Student: The nanobody covers a mostly acidic helix and neighbouring loops on its target, a blue (type 1) copper domain-containing protein from Bdellovibrionota.

Target: MNRLFVLALFSAFSVSTHAKTVNMVQAAKAFLGDITDEQASVAYDDPTIEEENKVSELKLKVGDKIKFMNRDEVSHNVSAIESKKKLFDVALQEPGAKNDREIELKQKGTFEVQCAIHPKMKIKLVVE

Starting nanobody: EVQLVESGGGLVQAGGSLRLSCVASGIDVSETPLAWYRQPPGNERDWVATIRRENTYDADSVKGRFTVSRDNAKNTLYLQMNSLEPEDTATYYCWDFRNKIWGQGTLVTVSS

Structure prediction before any mutation:
Amino acid sequence: MNRLFVLALFSAFSVSTHAKTVNMVQAAKAFLGDITDEQASVAYDDPTIEEENKVSELKLKVGDKIKFMNRDEVSHNVSAIESKKKLFDVALQEPGAKNDREIELKQKGTFEVQCAIHPKMKIKLVVE
Amino acid sequence: EVQLVESGGGLVQAGGSLRLSCVASGIDVSETPLAWYRQPPGNERDWVATIRRENTYDADSVKGRFTVSRDNAKNTLYLQMNSLEPEDTATYYCWDFRNKIWGQGTLVTVSS
């Protein structure tokens, strides 16, 4: 199995005039980047996948979408907040592909994305 | 010694169904993350589906048609394959993520 390109794809992303959808995978109480469904399915049990794909920042733009994929063994909520302003609040999401959810980004800003249940689980989201 | 033995492959017409089995020994199927992979003739192995504890995850190409499951009492992993298409022709393998062990494979041929 050839797994040649992880994370480097995110550094090459230019700002596009077309809206895009980015996966945000939740596993091992961390946010992982836009990884394959195969990788997501076992990320909880493979710390190499977590280490190579754990993200601290995403840069997106208004009109882009995020697909939240809980591949952990516990539930997570996901909220994005800037100075008490809330960009989104995904209610408690159970594990499993049937519970995947998608939201559209509607505001510019820099937000802290976090799980209130797991306070160390957070990243920075920049929406332009 | 960990062993995975696949069975249930064969020749089937498009639109048909098959159920594959993977009998495990040396591991506990209920506690081990397991997957089905397939290798079409002349191609690399492709991920099909994973079962991990209470959850299953499927490749887009098989979503809605294939179902991974297990019977813990028989220590067996299953792949139920419905609405088979010629592009599903492949050798199907069981994979143990923890022990890094492949089964020997079972050939599925889907005729048009």

Tutor: Every structure and outcome here is computed, with nothing measured in a lab. Nanobody numbering is sequential. Mutations are always in the binder, and the residues they contact are the target's.

Student: In CDR2, T50 packs against S41 and hydrogen-bonds to it. Is T50V favourable or unfavourable for binding?

Tutor: Strongly unfavourable, by prediction, with no reliable pose. Valine keeps threonine's shape but lacks its hydroxyl, so the hydrogen bond probably matters.

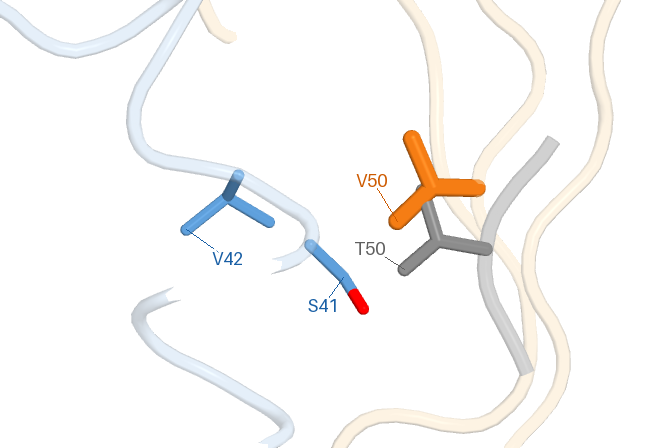
T50V near S41 and V42, with the old side chain gray, the new one orange and target residues blue. Throughout, dashed lines are the polar contacts of just the one model drawn; a bond that most other predictions lack is treated as absent in the text.

Student: Next come E31S, Y57F and F97Y. E31 (CDR1) has no steady contact, Y57 (CDR2) lies against S41, R71, G96 and A97, and F97 (CDR3) against V42. How does affinity respond?

Tutor: Predicted affinity decreases, and the placement becomes uncertain. One ring loses a hydroxyl and another gains one, but no single mutation can be blamed.

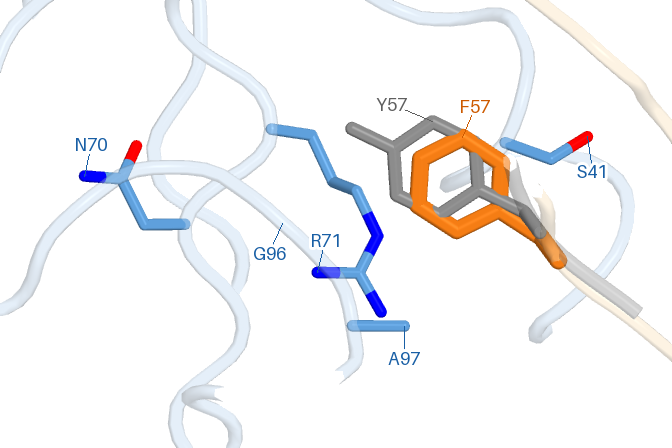
Y57F near S41, R71, G96 and A97.

Student: N55, in CDR2, only grazes P95 and G96. What's the likely effect of N55I?

Tutor: Likely no real change. I55 brushes G96, and binder R53 stops packing against E73. The position seems too peripheral here for a hydrophobic side chain to help.

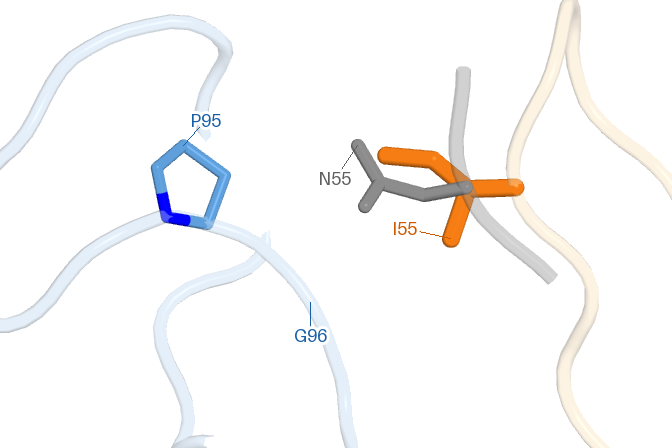
N55I near P95 and G96.

Student: How does binding shift, if at all, when Y57T replaces the ring spanning S41, R71, G96 and A97?

Tutor: It shifts far downward in the prediction, leaving no dependable pose. Threonine probably gives up broad packing and offers nothing in return.

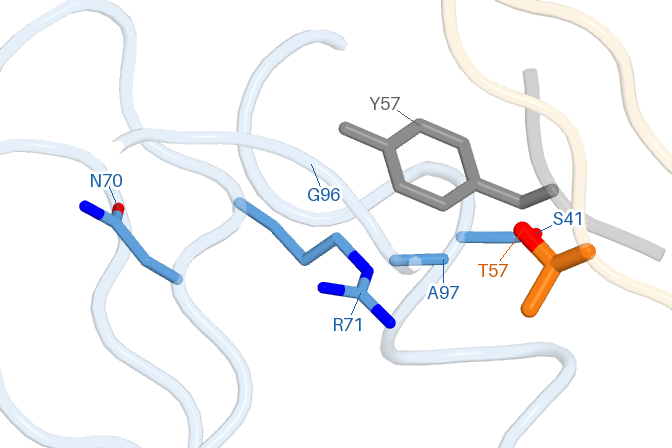
Y57T near S41, R71, G96 and A97.

Student: R53, in CDR2, packs against E73 and forms a salt bridge with it. Is binding lower or higher after R53D?

Tutor: Much lower, as modelled, with no settled placement. Aspartate presumably turns attraction to E73 into repulsion.

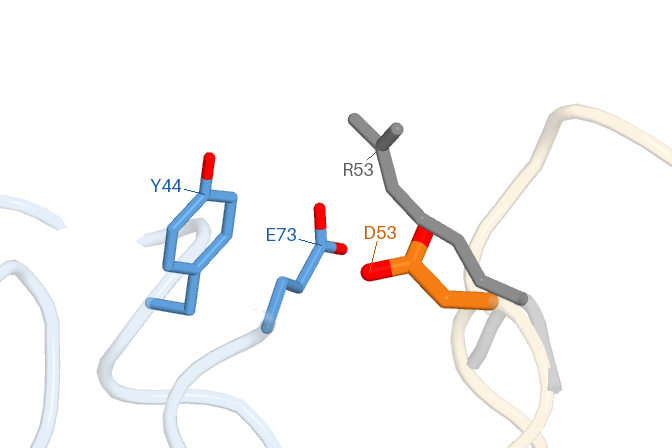
R53D near Y44 and E73, overlaid on the earlier design's pose.

Student: Back to Y57 and its contacts, R71 among them. Which binds more tightly, Y57K or the current lead?

Tutor: The current lead, by a wide predicted margin. The variant's pose is unreliable, plausibly because lysine removes the ring and brings positive charge beside R71.

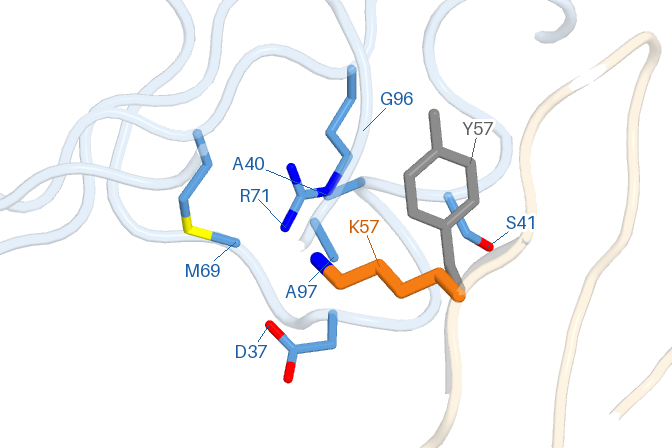
Y57K near S41, M69 and R71, overlaid on the earlier design's pose.

Student: Is R53Q, at the residue paired with E73, favourable or unfavourable?

Tutor: It is predicted to be very unfavourable, without a convincing pose. Even a neutral replacement loses, suggesting that the positive charge itself matters.

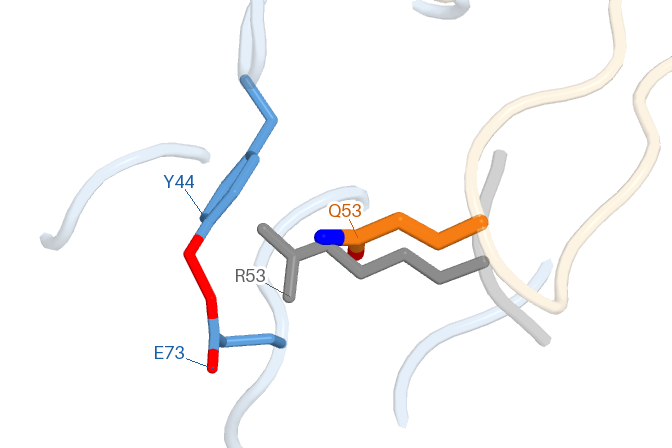
R53Q near Y44 and E73.

Student: In CDR2, R52 forms a salt bridge with D45 and hydrogen-bonds to the backbone of S41 and R71. R53 pairs with E73, and Y57 covers S41 and the loops. What do R52Y, R53K and Y57L do to affinity?

Tutor: Computed affinity falls sharply, and no clear pose emerges. Losing R52's charge could explain it, but the mutations aren't separated.

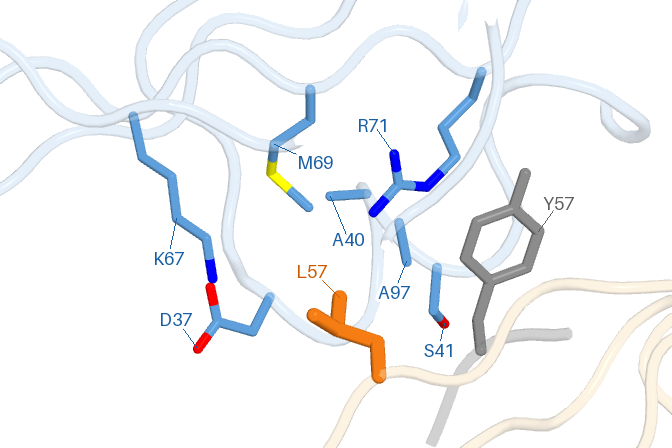
Y57L near S41, M69, R71 and A97.

Student: What's the likely effect of R52Y alone, at that link to D45 and the target backbone?

Tutor: Likely a large loss, with no trustworthy pose. Tyrosine cannot form the salt bridge, and this mutation could account for the previous round by itself.

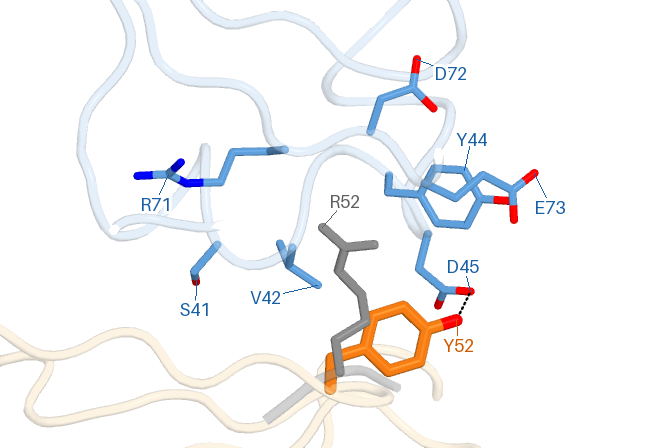
R52Y near S41, Y44, D45, R71 and E73.

Student: P33, in CDR1, rests on D45, R53 pairs with E73, and Y57 touches S41, R71, G96 and A97. How does binding shift with P33I, R53K and Y57D?

Tutor: It is predicted to shift upward, and this becomes the current lead. I33 still rests on D45, and K53 keeps the salt bridge to E73. D57 packs against S41 and R71 and gains a salt bridge with R71. Binder R52 loses its backbone hydrogen bonds, but now packs against Y44 and D45 and pairs with both D45 and E73. Better charge matching is a plausible reason, though no mutation is isolated.

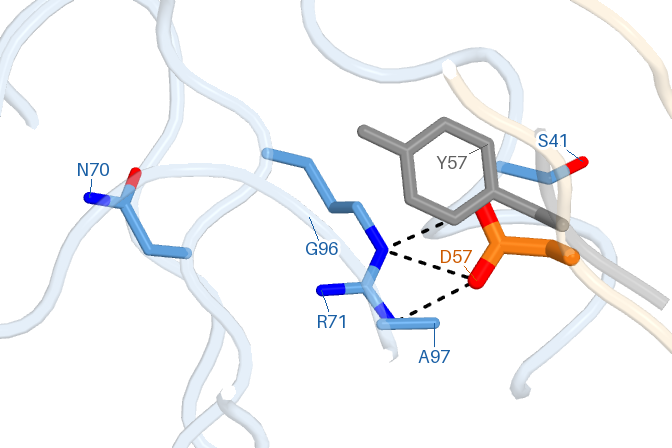
Y57D near S41, R71, G96 and A97.

Student: D57 now touches S41 and pairs with R71. Is binding lower or higher after D57W?

Tutor: Far lower in the prediction, with no firm placement. Tryptophan removes the charge partner for R71 and may be too bulky.

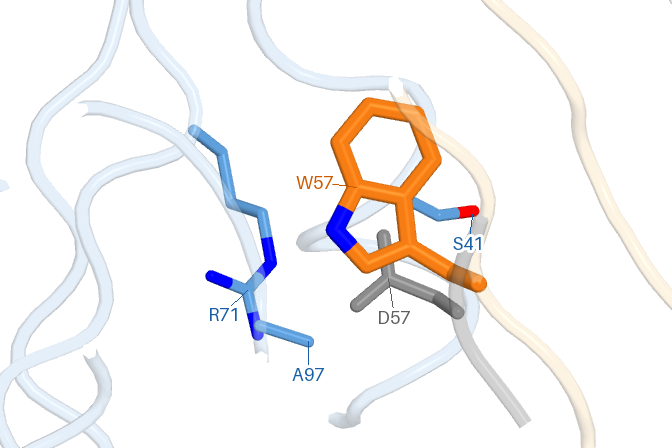
D57W near S41, R71 and A97.

Student: I33 touches D45, R52 pairs with D45 and E73, and F97 touches V42. Which binds more tightly, the current lead or a variant with I33G, R52P and F97Q?

Tutor: The current lead is expected to, by far, and the variant's pose is uncertain. Lost salt bridges, reduced packing and a backbone altered by proline could all contribute.

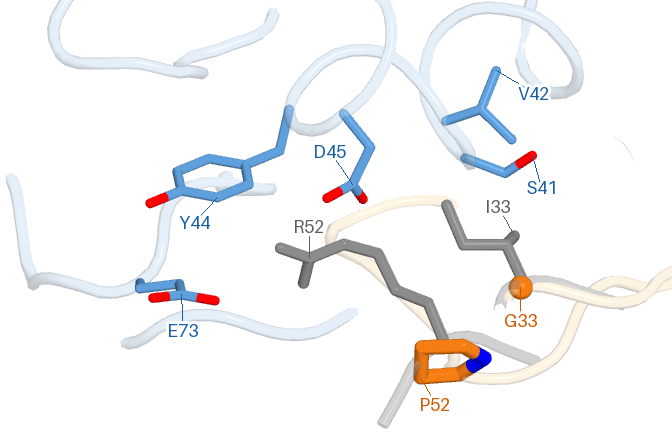
R52P and I33G near Y44, D45 and E73, overlaid on the earlier design's pose.

Student: T56, in CDR2, just brushes A97, while R52 holds D45 and E73 and F97 meets V42. Are R52Y, T56Y and F97W together favourable or unfavourable?

Tutor: Markedly unfavourable as computed, with no credible pose. R52Y is a suspect, given its earlier loss alone, so this says little about the others.

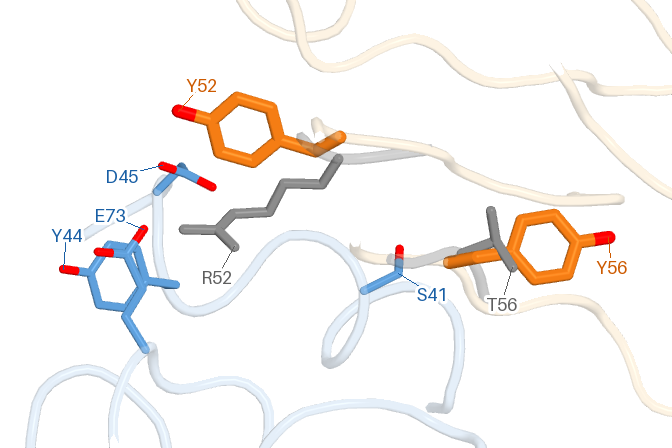
R52Y and T56Y near Y44, D45 and E73, overlaid on the earlier design's pose.

Student: D58, in CDR2, has no steady target contact. What does D58Y do to affinity?

Tutor: Predicted affinity increases, making this the current lead. Y58 only skims D37, so its own contacts don't explain the gain. Binder N55 now packs against G96 and hydrogen-bonds to the backbone of A97, although D57 sits near the like-charged D100. The loop may settle differently, or shedding a negative charge may suit this acidic surface.

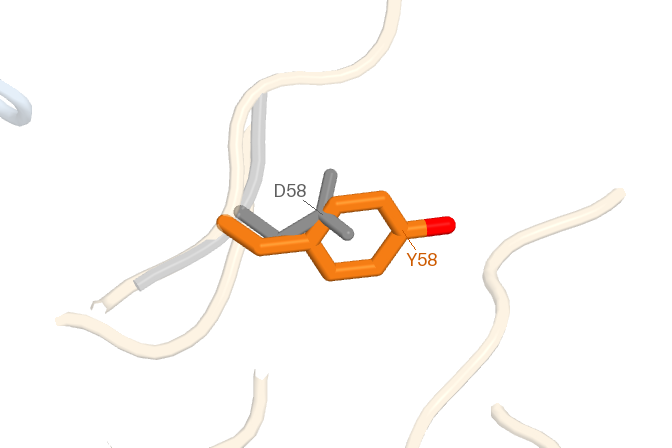
D58Y, with no target residue close enough to be drawn.

Student: R52 pairs with D45 and E73, D57 pairs with R71, and F97 now reaches V42, D45 and D46. What's the likely effect of R52K, D57Y and F97L?

Tutor: Likely a large loss. K52 keeps both salt bridges but no longer packs against Y44. Y57 touches S41, R71 and A97 without a salt bridge, L97 reaches only V42, and binder N55 loses its grip on G96 and A97. Any of these could contribute.

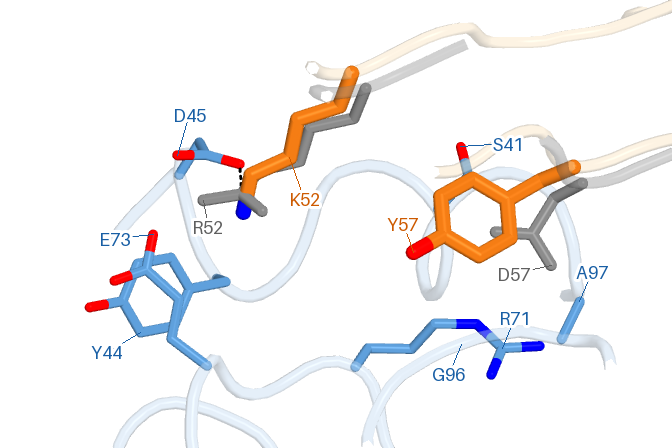
D57Y and R52K near Y44, D45, R71 and E73.

Student: N55 holds G96 and A97, T56 grazes A97, and D57 touches S41 and pairs with R71. How does binding shift with N55D, T56Y and D57V?

Tutor: Steeply downward, by prediction. D55 packs against G96 and A97 and keeps the backbone hydrogen bond, Y56 still only grazes A97, and V57 touches just S41. The missing salt bridge to R71 is a plausible cause, though it isn't isolated.

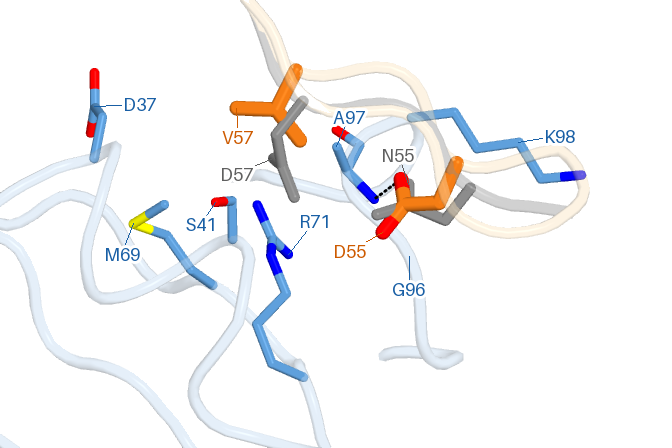
N55D and D57V near S41, R71, G96 and A97.

Student: Which design is best overall?

Tutor: The one carrying P33I, R53K, Y57D and D58Y. It is predicted to bind far better than the start, with moderate confidence in the interface.

Final nanobody: EVQLVESGGGLVQAGGSLRLSCVASGIDVSETILAWYRQPPGNERDWVATIRKENTDYADSVKGRFTVSRDNAKNTLYLQMNSLEPEDTATYYCWDFRNKIWGQGTLVTVSS

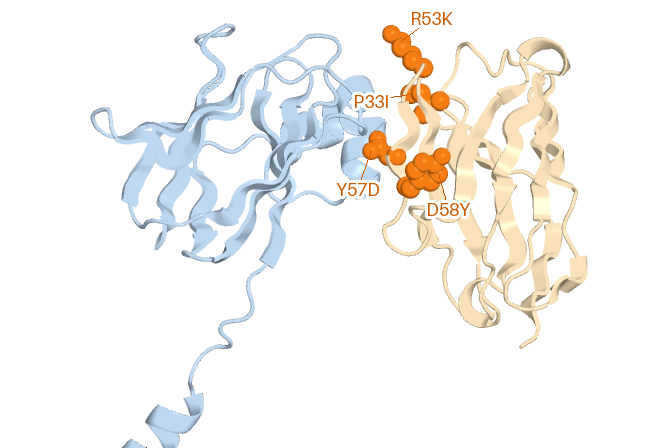
The final complex, target pale blue and binder pale orange, with changed side chains as orange spheres.

Student: So what does this target want from a binder?

Tutor: The predictions favour matched charges across CDR2: arginine at 52 for D45 and E73, a positive residue at 53 for E73, and aspartate at 57 for R71, though that aspartate arrives with other mutations. They also favour threonine's hydroxyl at 50 for S41, and tyrosine over aspartate at 58.

Binder I33 and F97 pack against the helix, and N55 holds the loop at G96 and A97. Framework Y37 and W47 cover target E38, with W47 also on D37, though neither is varied.

The predictions argue against removing the positive charge at 52 or 53, losing the hydroxyl at 50, or putting lysine, threonine or tryptophan at 57.